# Reshaping a nanobody against a Mycena lectin domain

Our target is a ricin B lectin domain-containing protein from the fungus Mycena, and the sequence we use may be just one domain of it.

Here is the target: MTAIPTDGTAYVMQDGRTTRCVTLGASPATNYAKIGMEVCVAGSTSQQWKAVSTNADGIHFAFASVAAPSTYLSYVSAEIPNSGGQASLYQQSMGHPEPLEFLLQPAPTANMSILYFSNGPGGVLTANTPDTAANPSQPSPLMMEIVTIDSFTFAYTEPSQFWGFTPVA

And here is our starting binder, a nanobody of 118 residues: QVQLQESGGGLVQPGGSLRLSCAASGSISIFNFMGWYRQVPGKERELVATILHDRYTYFADSARGRFTISRGNAKNTVYLQMNNLKPEDTAVYYCWSRSPSNPDDQTWGQGTQVTVSS

Folding the sequences together gives this model.
Amino acid sequence: MTAIPTDGTAYVMQDGRTTRCVTLGASPATNYAKIGMEVCVAGSTSQQWKAVSTNADGIHFAFASVAAPSTYLSYVSAEIPNSGGQASLYQQSMGHPEPLEFLLQPAPTANMSILYFSNGPGGVLTANTPDTAANPSQPSPLMMEIVTIDSFTFAYTEPSQFWGFTPVA
Amino acid sequence: QVQLQESGGGLVQPGGSLRLSCAASGSISIFNFMGWYRQVPGKERELVATILHDRYTYFADSARGRFTISRGNAKNTVYLQMNNLKPEDTAVYYCWSRSPSNPDDQTWGQGTQVTVSS
């Protein structure tokens, strides 16, 4: 597990709380398949994300689906938090919009990062708490939320916003 | 040890503007927050504004809409543009930088006085 991925390498992405994996949903409908948090399955290409460097600074990346190449971890722009709201994440094709860029910022937890939505203040990749309904394998939401920072110390405090990258062998 | 040096403070009439500057004596990590706190004598320091990298900004409610913050990464410099100043903005303004992973790893400037009075 590493905090900063390498360009061109595929990873499993896990947050600091749920132990679930970022997963491209199985929906047959469109290139707008939902992305959520599901139980990790070894070898599942729907849980594998290729890091694509988007800036020479080594801390900006987009994440391409291994299962559906040329599509990216993205969101519906009307749902971006710009005043404290939430947004759900969806697969989107490269052709519209441009691949979503994340800025990677070291988290307090070793080998983990905060993933800032690079074109907006305070929005970060967030794993929501799993629904405890009858089917525990149901995807739990993956969202863009306002970063959780202690207003006095200005420290990051929410482990569901801390992300580690495990290379695919 | 990196040191932070503020400049640009002074006396200004209500409704006026000031631009504060802060320069680091050496390299500051691109991961560090930089920003400004202020202190009125007898009170605790309070956040005014912070910036991460060159564009991820936070403002206290009292500053939002009137102040802007920017960061010159090549020179390890942060700027606070203060517009429509009010007497309540009178304080010593401190430049500040902090590691994102260790709140005890932070640096303060010496402070610059801003006085807003008619």

The site we will look at combines strand residues of the target, including Leu103, Gln105, Pro106, Tyr116 and Phe117, with loop residues, including Ala107, Pro108, Ser118 and much of the stretch from Ile146 to Tyr156. We number both chains sequentially, without an antibody numbering scheme.

All the structures and outcomes here come from computation, and none from measurement. A script chooses the replacements, always in the nanobody, and we compare each candidate with the best so far, which we call the working design.

## Threonine 50 to methionine

We begin in CDR2, changing threonine 50 to methionine, a longer and less polar side chain. The starting design has no reliably modelled position on the target, so we cannot say what Thr50 touches.

For this replacement, the computation gives weaker binding. The candidate cannot be placed reliably either, which leaves us without a structural explanation. We keep threonine.

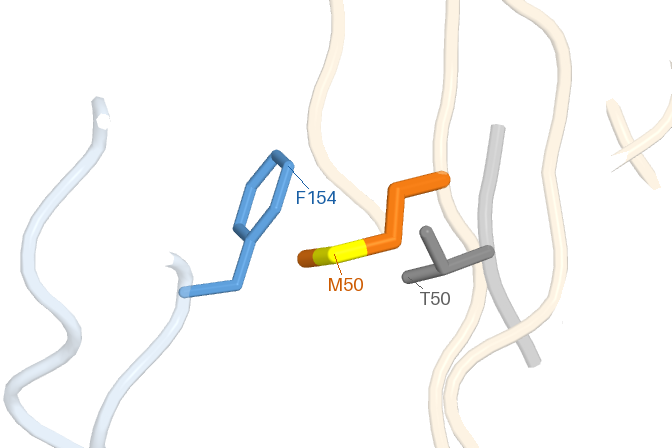
Threonine 50 to methionine near the target's Phe154, with the old side chain in gray, the new one in orange and the target in blue. These views use one predicted model apiece and draw its polar contacts as dashes; a bond that most other predictions lack is treated as absent in the text.

## Tryptophan 96 to phenylalanine

At the base of CDR3, we change tryptophan 96 to phenylalanine, which has a smaller ring and no hydrogen-bond donor. We have no dependable contacts for the old residue.

Here, predicted binding suffers. The docking stays uncertain, so contacts cannot tell us why, and we continue with the starting sequence.

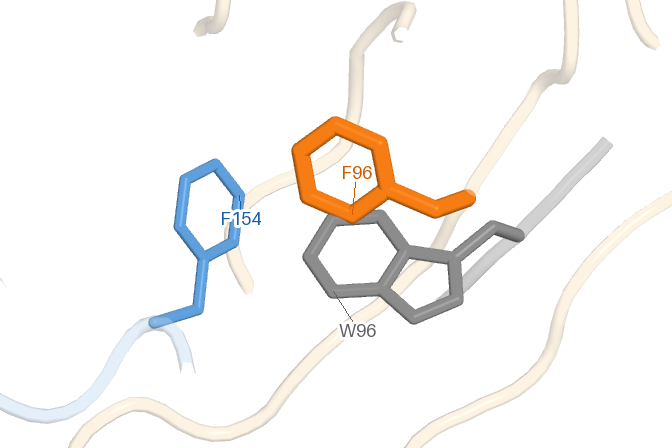
Tryptophan 96 to phenylalanine, shown with the target's Phe154.

## Phenylalanine 31 to glutamate

In CDR1, we change phenylalanine 31 to glutamate, exchanging an aromatic ring of unknown contacts for a negative charge.

This mutant should bind less avidly than the working design. It too has no settled place on the target. A charge may be costly where a ring could have been buried, but that is only a guess. Phe31 stays.

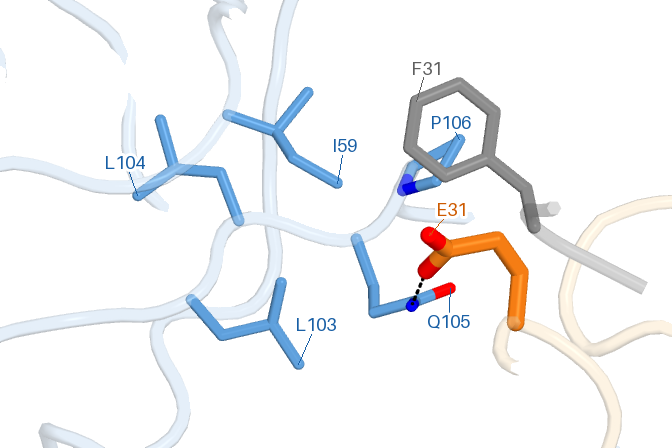
Phenylalanine 31 to glutamate, with the target's Ile59 and Leu103 through Pro106.

## Serine 99 to asparagine

Back in CDR3, we change serine 99 to asparagine, so a small hydroxyl gives way to an amide. We cannot assign partners to Ser99 either.

The predicted outlook for binding is strongly positive, and we now have a complex we can interpret. Yet Asn99 only grazes the target's Gln105, which hardly explains so large a gain. Perhaps asparagine favors a CDR3 shape that presents its neighbors well. This candidate becomes the working design.

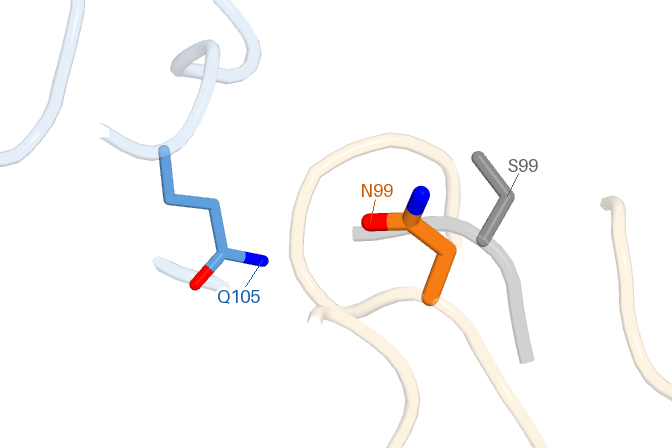
Serine 99 to asparagine, shown with the target's Gln105.

## Tryptophan 96 to phenylalanine, with Asn99 in place

Now we change tryptophan 96 to phenylalanine on this new background, where Trp96 rests against the target's Phe154.

This time the computation gives tighter binding. Phe96 still meets Phe154, but the interface shifts around it. The nanobody's Tyr37 gains a hydrogen bond to the backbone of the target's Ser151, its Leu47 settles against that same serine, and its Leu52 reaches the target's Gln105. Meanwhile, its Phe31 leaves the target's Ile59 and Leu104 and loses a backbone hydrogen bond to Gln105.

The smaller ring may let the nanobody seat itself differently. Notice that the same replacement was unfavorable earlier, so its effect depends on the surrounding sequence. We carry Phe96 forward.

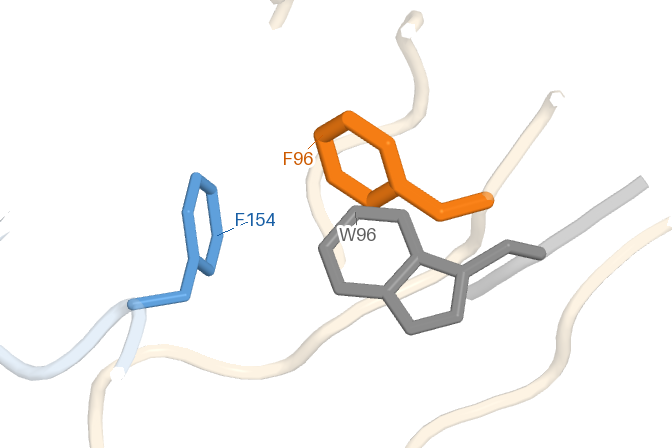
Tryptophan 96 to phenylalanine on the Asn99 background, beside the target's Phe154.

## Leucine 52 to valine

In CDR2, we change leucine 52 to valine. The leucine lies against the target's Gln105 and Tyr116.

On this replacement, predicted binding suffers badly, and the model can no longer place the nanobody with confidence. Valine is also hydrophobic, but it is shorter and branches next to the backbone, so it probably cannot fill the same space. We keep leucine.

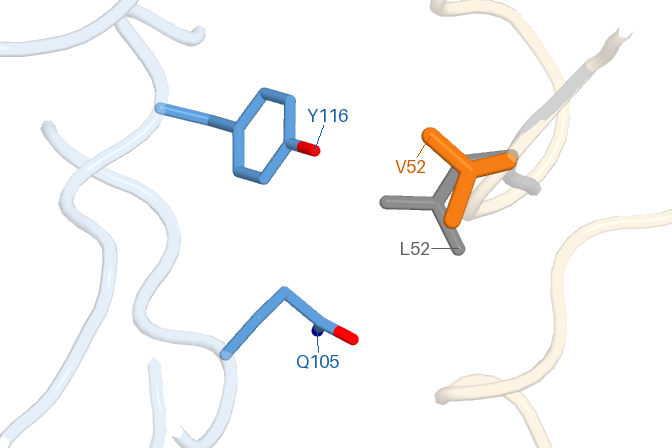
Leucine 52 to valine, overlaid on the earlier design's pose, with the target's Gln105 and Tyr116.

## Serine 101 to alanine

Next we change serine 101 to alanine, in CDR3. The serine touches the target's Pro106 and Ala107 and forms a hydrogen bond with the backbone of Pro106.

The alanine mutant should bind more avidly than the working design. It gives up the hydrogen bond, keeps the packing against Pro106 and Ala107, and adds the target's Tyr156. These surroundings are largely nonpolar, so a methyl group plausibly suits them better than a hydroxyl that must shed its water. Ala101 joins the working design.

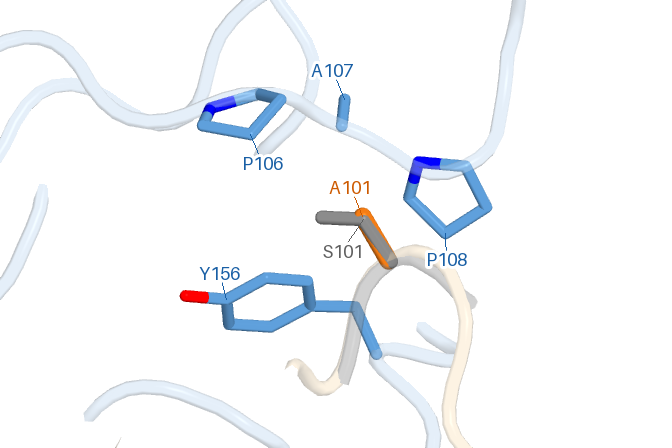
Serine 101 to alanine, among the target's Pro106, Ala107, Pro108 and Tyr156.

## Tyrosine 56 to phenylalanine

We change tyrosine 56 to phenylalanine, removing just a hydroxyl. This CDR2 ring sits against the target's Leu103, Tyr116 and Ser118.

The predicted outlook is about neutral. Phe56 keeps those partners and also touches the target's Phe117, which suggests that the ring does the work and the hydroxyl is dispensable. With no clear gain, the working design retains tyrosine.

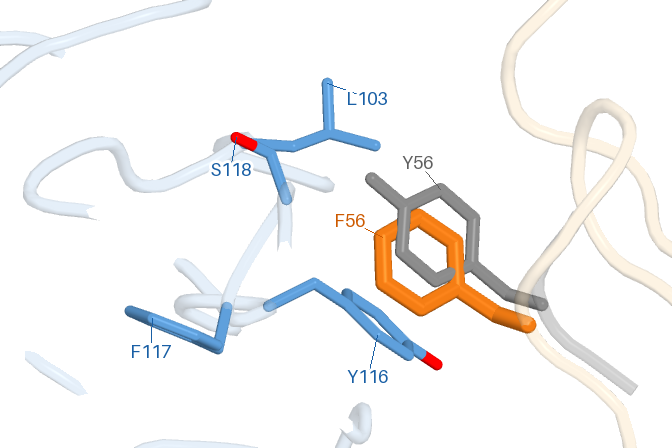
Tyrosine 56 to phenylalanine, with the target's Leu103, Tyr116, Phe117 and Ser118.

## Proline 100 to serine

In CDR3, we change proline 100 to serine. The proline nestles among the target's Ile149, Phe154, Ala155 and Tyr156, and its backbone forms a hydrogen bond with the backbone of Tyr156.

The computed result is much weaker binding, with no trustworthy docking. Proline offers a nonpolar ring and restrains the loop, and serine does neither. Losing that restraint may also disturb the backbone hydrogen bond. Pro100 stays.

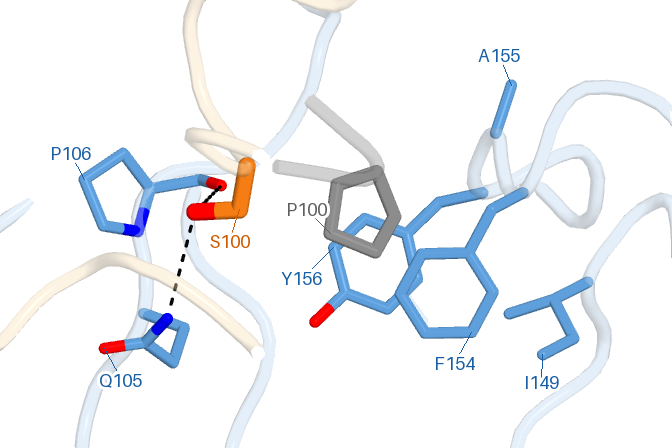
Proline 100 to serine, with target residues including Ile149, Phe154, Ala155 and Tyr156.

## Arginine 98 to leucine

Nearby, we change arginine 98 to leucine. The arginine lies against the target's Phe154 and donates a hydrogen bond to the backbone of its Thr153.

Here, predicted binding falls sharply, and the arrangement of the complex becomes uncertain. Leucine could supply nonpolar surface, but its side chain cannot make a hydrogen bond. Arginine probably suits this spot because it provides both packing and a polar anchor, and we keep it.

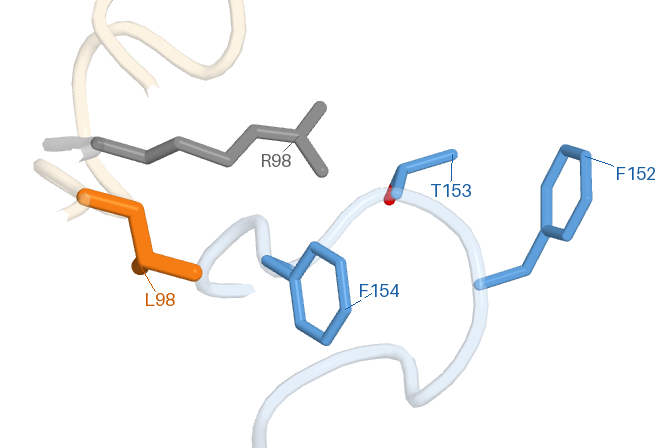
Arginine 98 to leucine, with the target's Phe152, Thr153 and Phe154.

## Phenylalanine 33 to isoleucine, asparagine 99 to tyrosine, proline 103 to aspartate

This candidate combines phenylalanine 33 to isoleucine, asparagine 99 to tyrosine and proline 103 to aspartate. Phe33, in CDR1, contacts the target's Ile149 and Phe154. In CDR3, Asn99 now brushes the target's Pro106, and Pro103 rests on its Phe154 and Ala155.

The mutant should bind far less avidly than the working design, and it has no dependable placement. Losing an aromatic ring, crowding the loop or bringing a charge to a nonpolar patch could each contribute, and we cannot separate them. We take none of these forward.

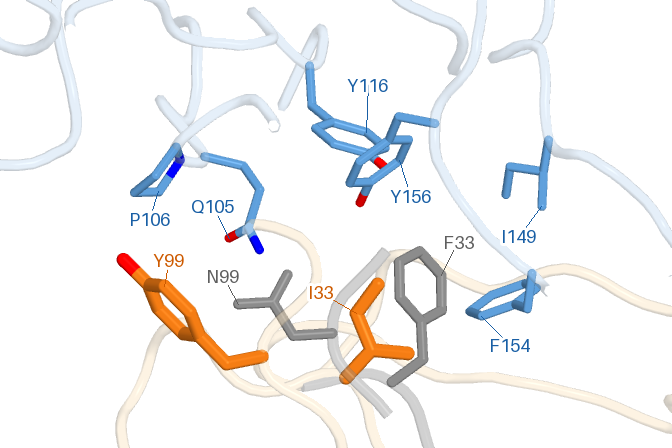
Phenylalanine 33 to isoleucine and asparagine 99 to tyrosine, with target residues including Pro106, Ile149 and Phe154.

## Tyrosine 56 to asparagine, tyrosine 58 to tryptophan, proline 103 to arginine

Here we change tyrosine 56 to asparagine, tyrosine 58 to tryptophan and proline 103 to arginine. Tyr56 meets the target's Leu103, Tyr116 and Ser118, while Tyr58, also in CDR2, meets its Ile146 and Val147. Pro103 lies against its Phe154 and Ala155.

The predicted outlook is strongly negative, and the model loses its confidence in the docking. Asparagine removes a packing ring, tryptophan may be too bulky, and arginine puts a flexible, charged chain where proline was. Any of these might be responsible. The working design is unchanged.

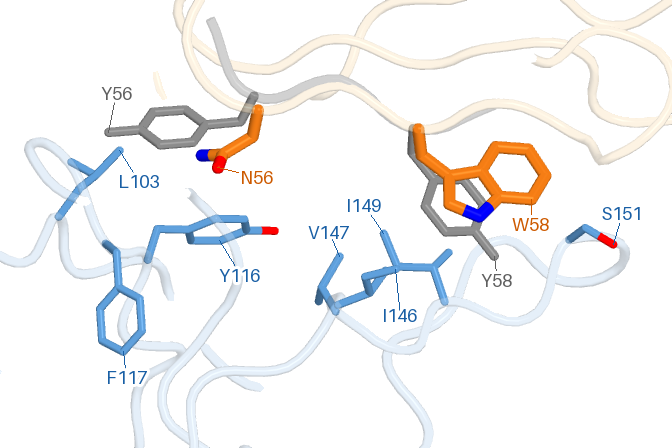
Tyrosine 58 to tryptophan and tyrosine 56 to asparagine, overlaid on the earlier design's pose, with target residues including Leu103, Tyr116, Ile146 and Val147.

## Arginine 55 to leucine, tyrosine 58 to methionine, proline 100 to valine

Now we change arginine 55 to leucine, tyrosine 58 to methionine and proline 100 to valine. Arg55, in CDR2, hydrogen-bonds to the target's backbone at Ser118 and Gly120. Tyr58 touches the target's Ile146 and Val147, and Pro100 sits among its Ile149, Phe154, Ala155 and Tyr156.

For this combination, the computation gives much weaker binding and no reliable complex. We might suspect the loss of proline, since serine at that position was so costly. But leucine also removes the side-chain hydrogen bonding at position 55, and methionine is untested alone, so the cause stays open. We set the candidate aside.

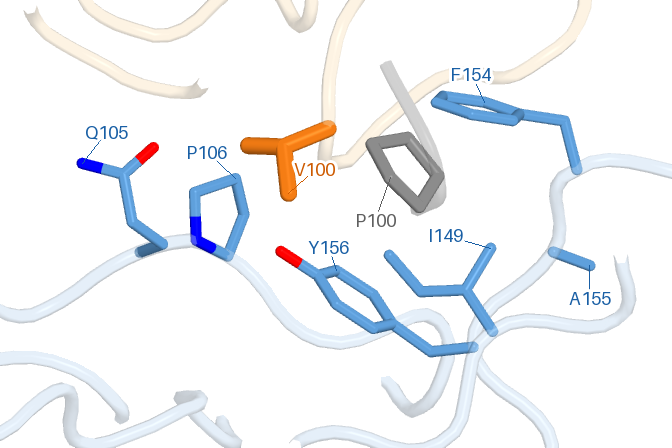
Proline 100 to valine, overlaid on the earlier design's pose, with target residues including Ile149, Phe154, Ala155 and Tyr156.

## Arginine 55 to glutamine, tyrosine 56 to phenylalanine, tyrosine 58 to leucine

Within CDR2, we change arginine 55 to glutamine, tyrosine 56 to phenylalanine and tyrosine 58 to leucine. On the target, Arg55 bonds to the backbone of Ser118 and Gly120, Tyr56 covers Leu103, Tyr116 and Ser118, and Tyr58 touches Ile146 and Val147.

With these together, predicted binding improves. Gln55 keeps the hydrogen bond to Ser118 and lets go of Gly120. Phe56 again adds the target's Phe117, and Leu58 trades Ile146 for Ile149 while holding on to Val147.

Leucine may fit that aliphatic patch better, while glutamine preserves a polar anchor without the charge. Phe56 alone was about neutral, which hints that the other replacements matter, but the credit belongs to the set. We carry the whole set forward.

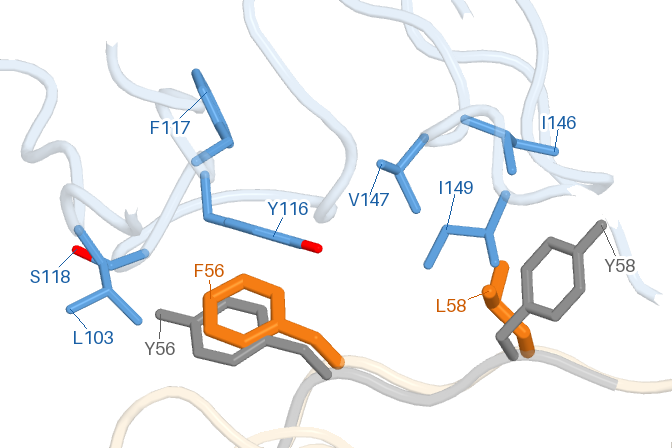
Tyrosine 56 to phenylalanine and tyrosine 58 to leucine, with target residues including Leu103, Tyr116, Phe117, Val147 and Ile149.

## Alanine 101 to valine

In CDR3, we change alanine 101 to valine. In the current working design, the alanine touches the target's Pro106, Ala107, Pro108 and Tyr156.

The valine mutant should bind far less avidly. Val101 keeps Pro106 through Pro108 but loses Tyr156. In addition, the nanobody's Pro100 comes away from the target's Ile149, and its Pro103 from Phe154. The branched side chain seems to push the loop out of position. Taken with the serine result, this suggests a space for something both small and nonpolar, and we keep alanine.

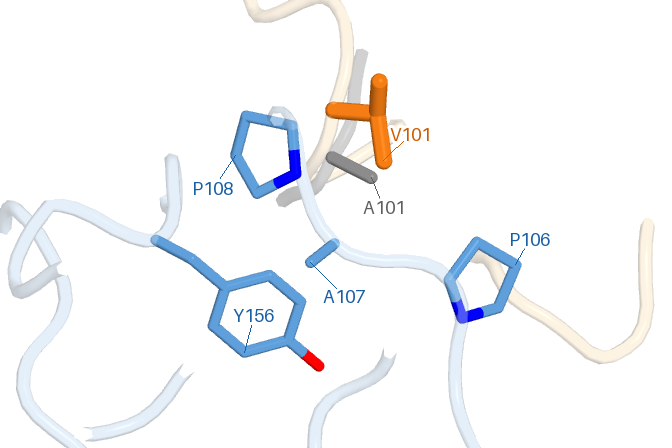
Alanine 101 to valine, among the target's Pro106, Ala107, Pro108 and Tyr156.

## Threonine 50 to serine

We change threonine 50 to serine, removing a methyl group from a CDR2 residue that now touches the target's Phe154.

The predicted outlook for binding is essentially neutral. Ser50 still reaches Phe154, so the methyl appears to add little. The working design keeps threonine.

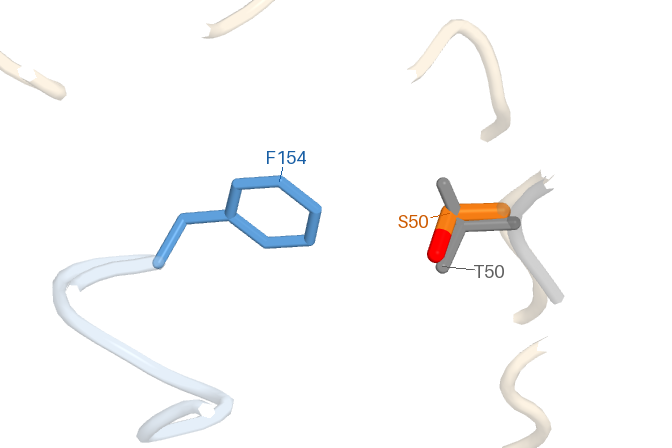
Threonine 50 to serine, beside the target's Phe154.

## Phenylalanine 33 to tryptophan, threonine 50 to isoleucine, arginine 98 to leucine

We combine phenylalanine 33 to tryptophan, threonine 50 to isoleucine and arginine 98 to leucine. Each old residue touches the target's Phe154. Phe33 also meets its Ile149, and Arg98 bonds to the backbone of its Thr153.

The computed result is much weaker binding, and the nanobody's placement becomes unreliable. Leu98 alone caused a large predicted loss earlier and could account for this one. The bulkier residues at 33 and 50 may also crowd Phe154, but we cannot judge them separately. We keep the working design.

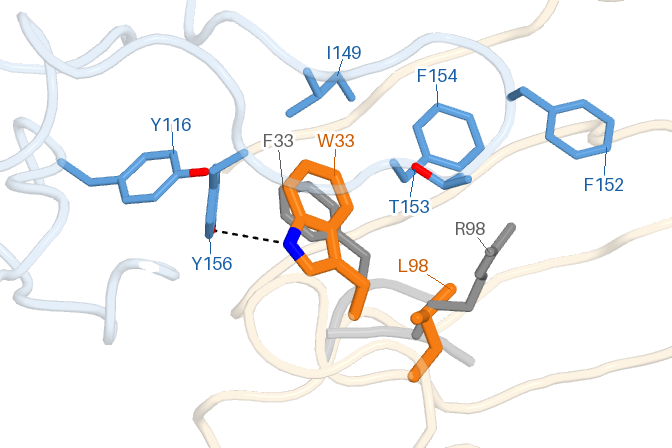
Phenylalanine 33 to tryptophan and arginine 98 to leucine, with target residues including Ile149, Thr153 and Phe154.

## What this target asks of a binder

Our best design carries Gln55, Phe56, Leu58, Phe96, Asn99 and Ala101. It has a confidently modelled interface and is predicted to bind far better than the starting nanobody.

Here is its sequence: QVQLQESGGGLVQPGGSLRLSCAASGSISIFNFMGWYRQVPGKERELVATILHDQFTLFADSARGRFTISRGNAKNTVYLQMNNLKPEDTAVYYCFSRNPANPDDQTWGQGTQVTVSS

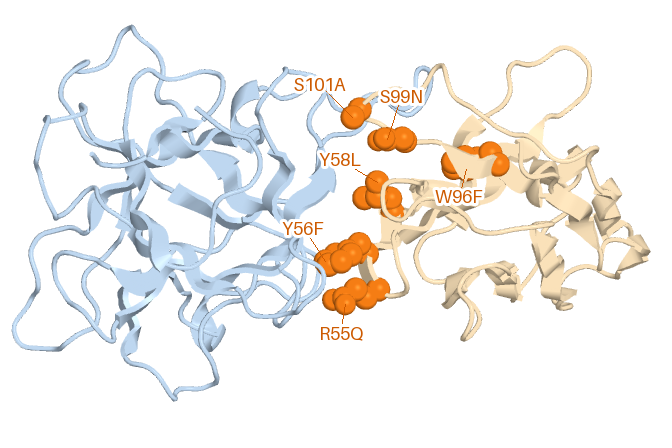
The whole final complex, with the target in pale blue, the nanobody in pale orange and the side chains that differ from the start as orange spheres.

The predictions favor a binder that surrounds the target's Phe154, here with Phe33, Thr50, Phe96, Arg98, Pro100 and Pro103. In CDR3, they favor arginine at 98 for packing and a hydrogen bond, proline at 100 for packing and probably loop shape, and a small, nonpolar alanine at 101. Asparagine at 99 is strongly favored over serine, though its contacts do not explain why, and phenylalanine at 96 is favored with that asparagine present.

In CDR2, the predictions favor leucine at 52 and an aromatic ring at 56, both against the target's Tyr116, and they accept threonine or serine at 50. Glutamine at 55 and leucine at 58 are supported as part of a set. The framework also takes part, with Tyr37 and Leu47 at the target's Ser151 and Glu44 at its Phe152, though we have not varied these positions.

What the predictions tell us to avoid is shortening Leu52, trading Pro100 for serine, stripping the polar end from Arg98, or enlarging Ala101 to valine. Extra hydrophobicity alone is not enough on this largely nonpolar site. The models favor side chains that fit it closely, together with hydrogen bonds to the target's backbone.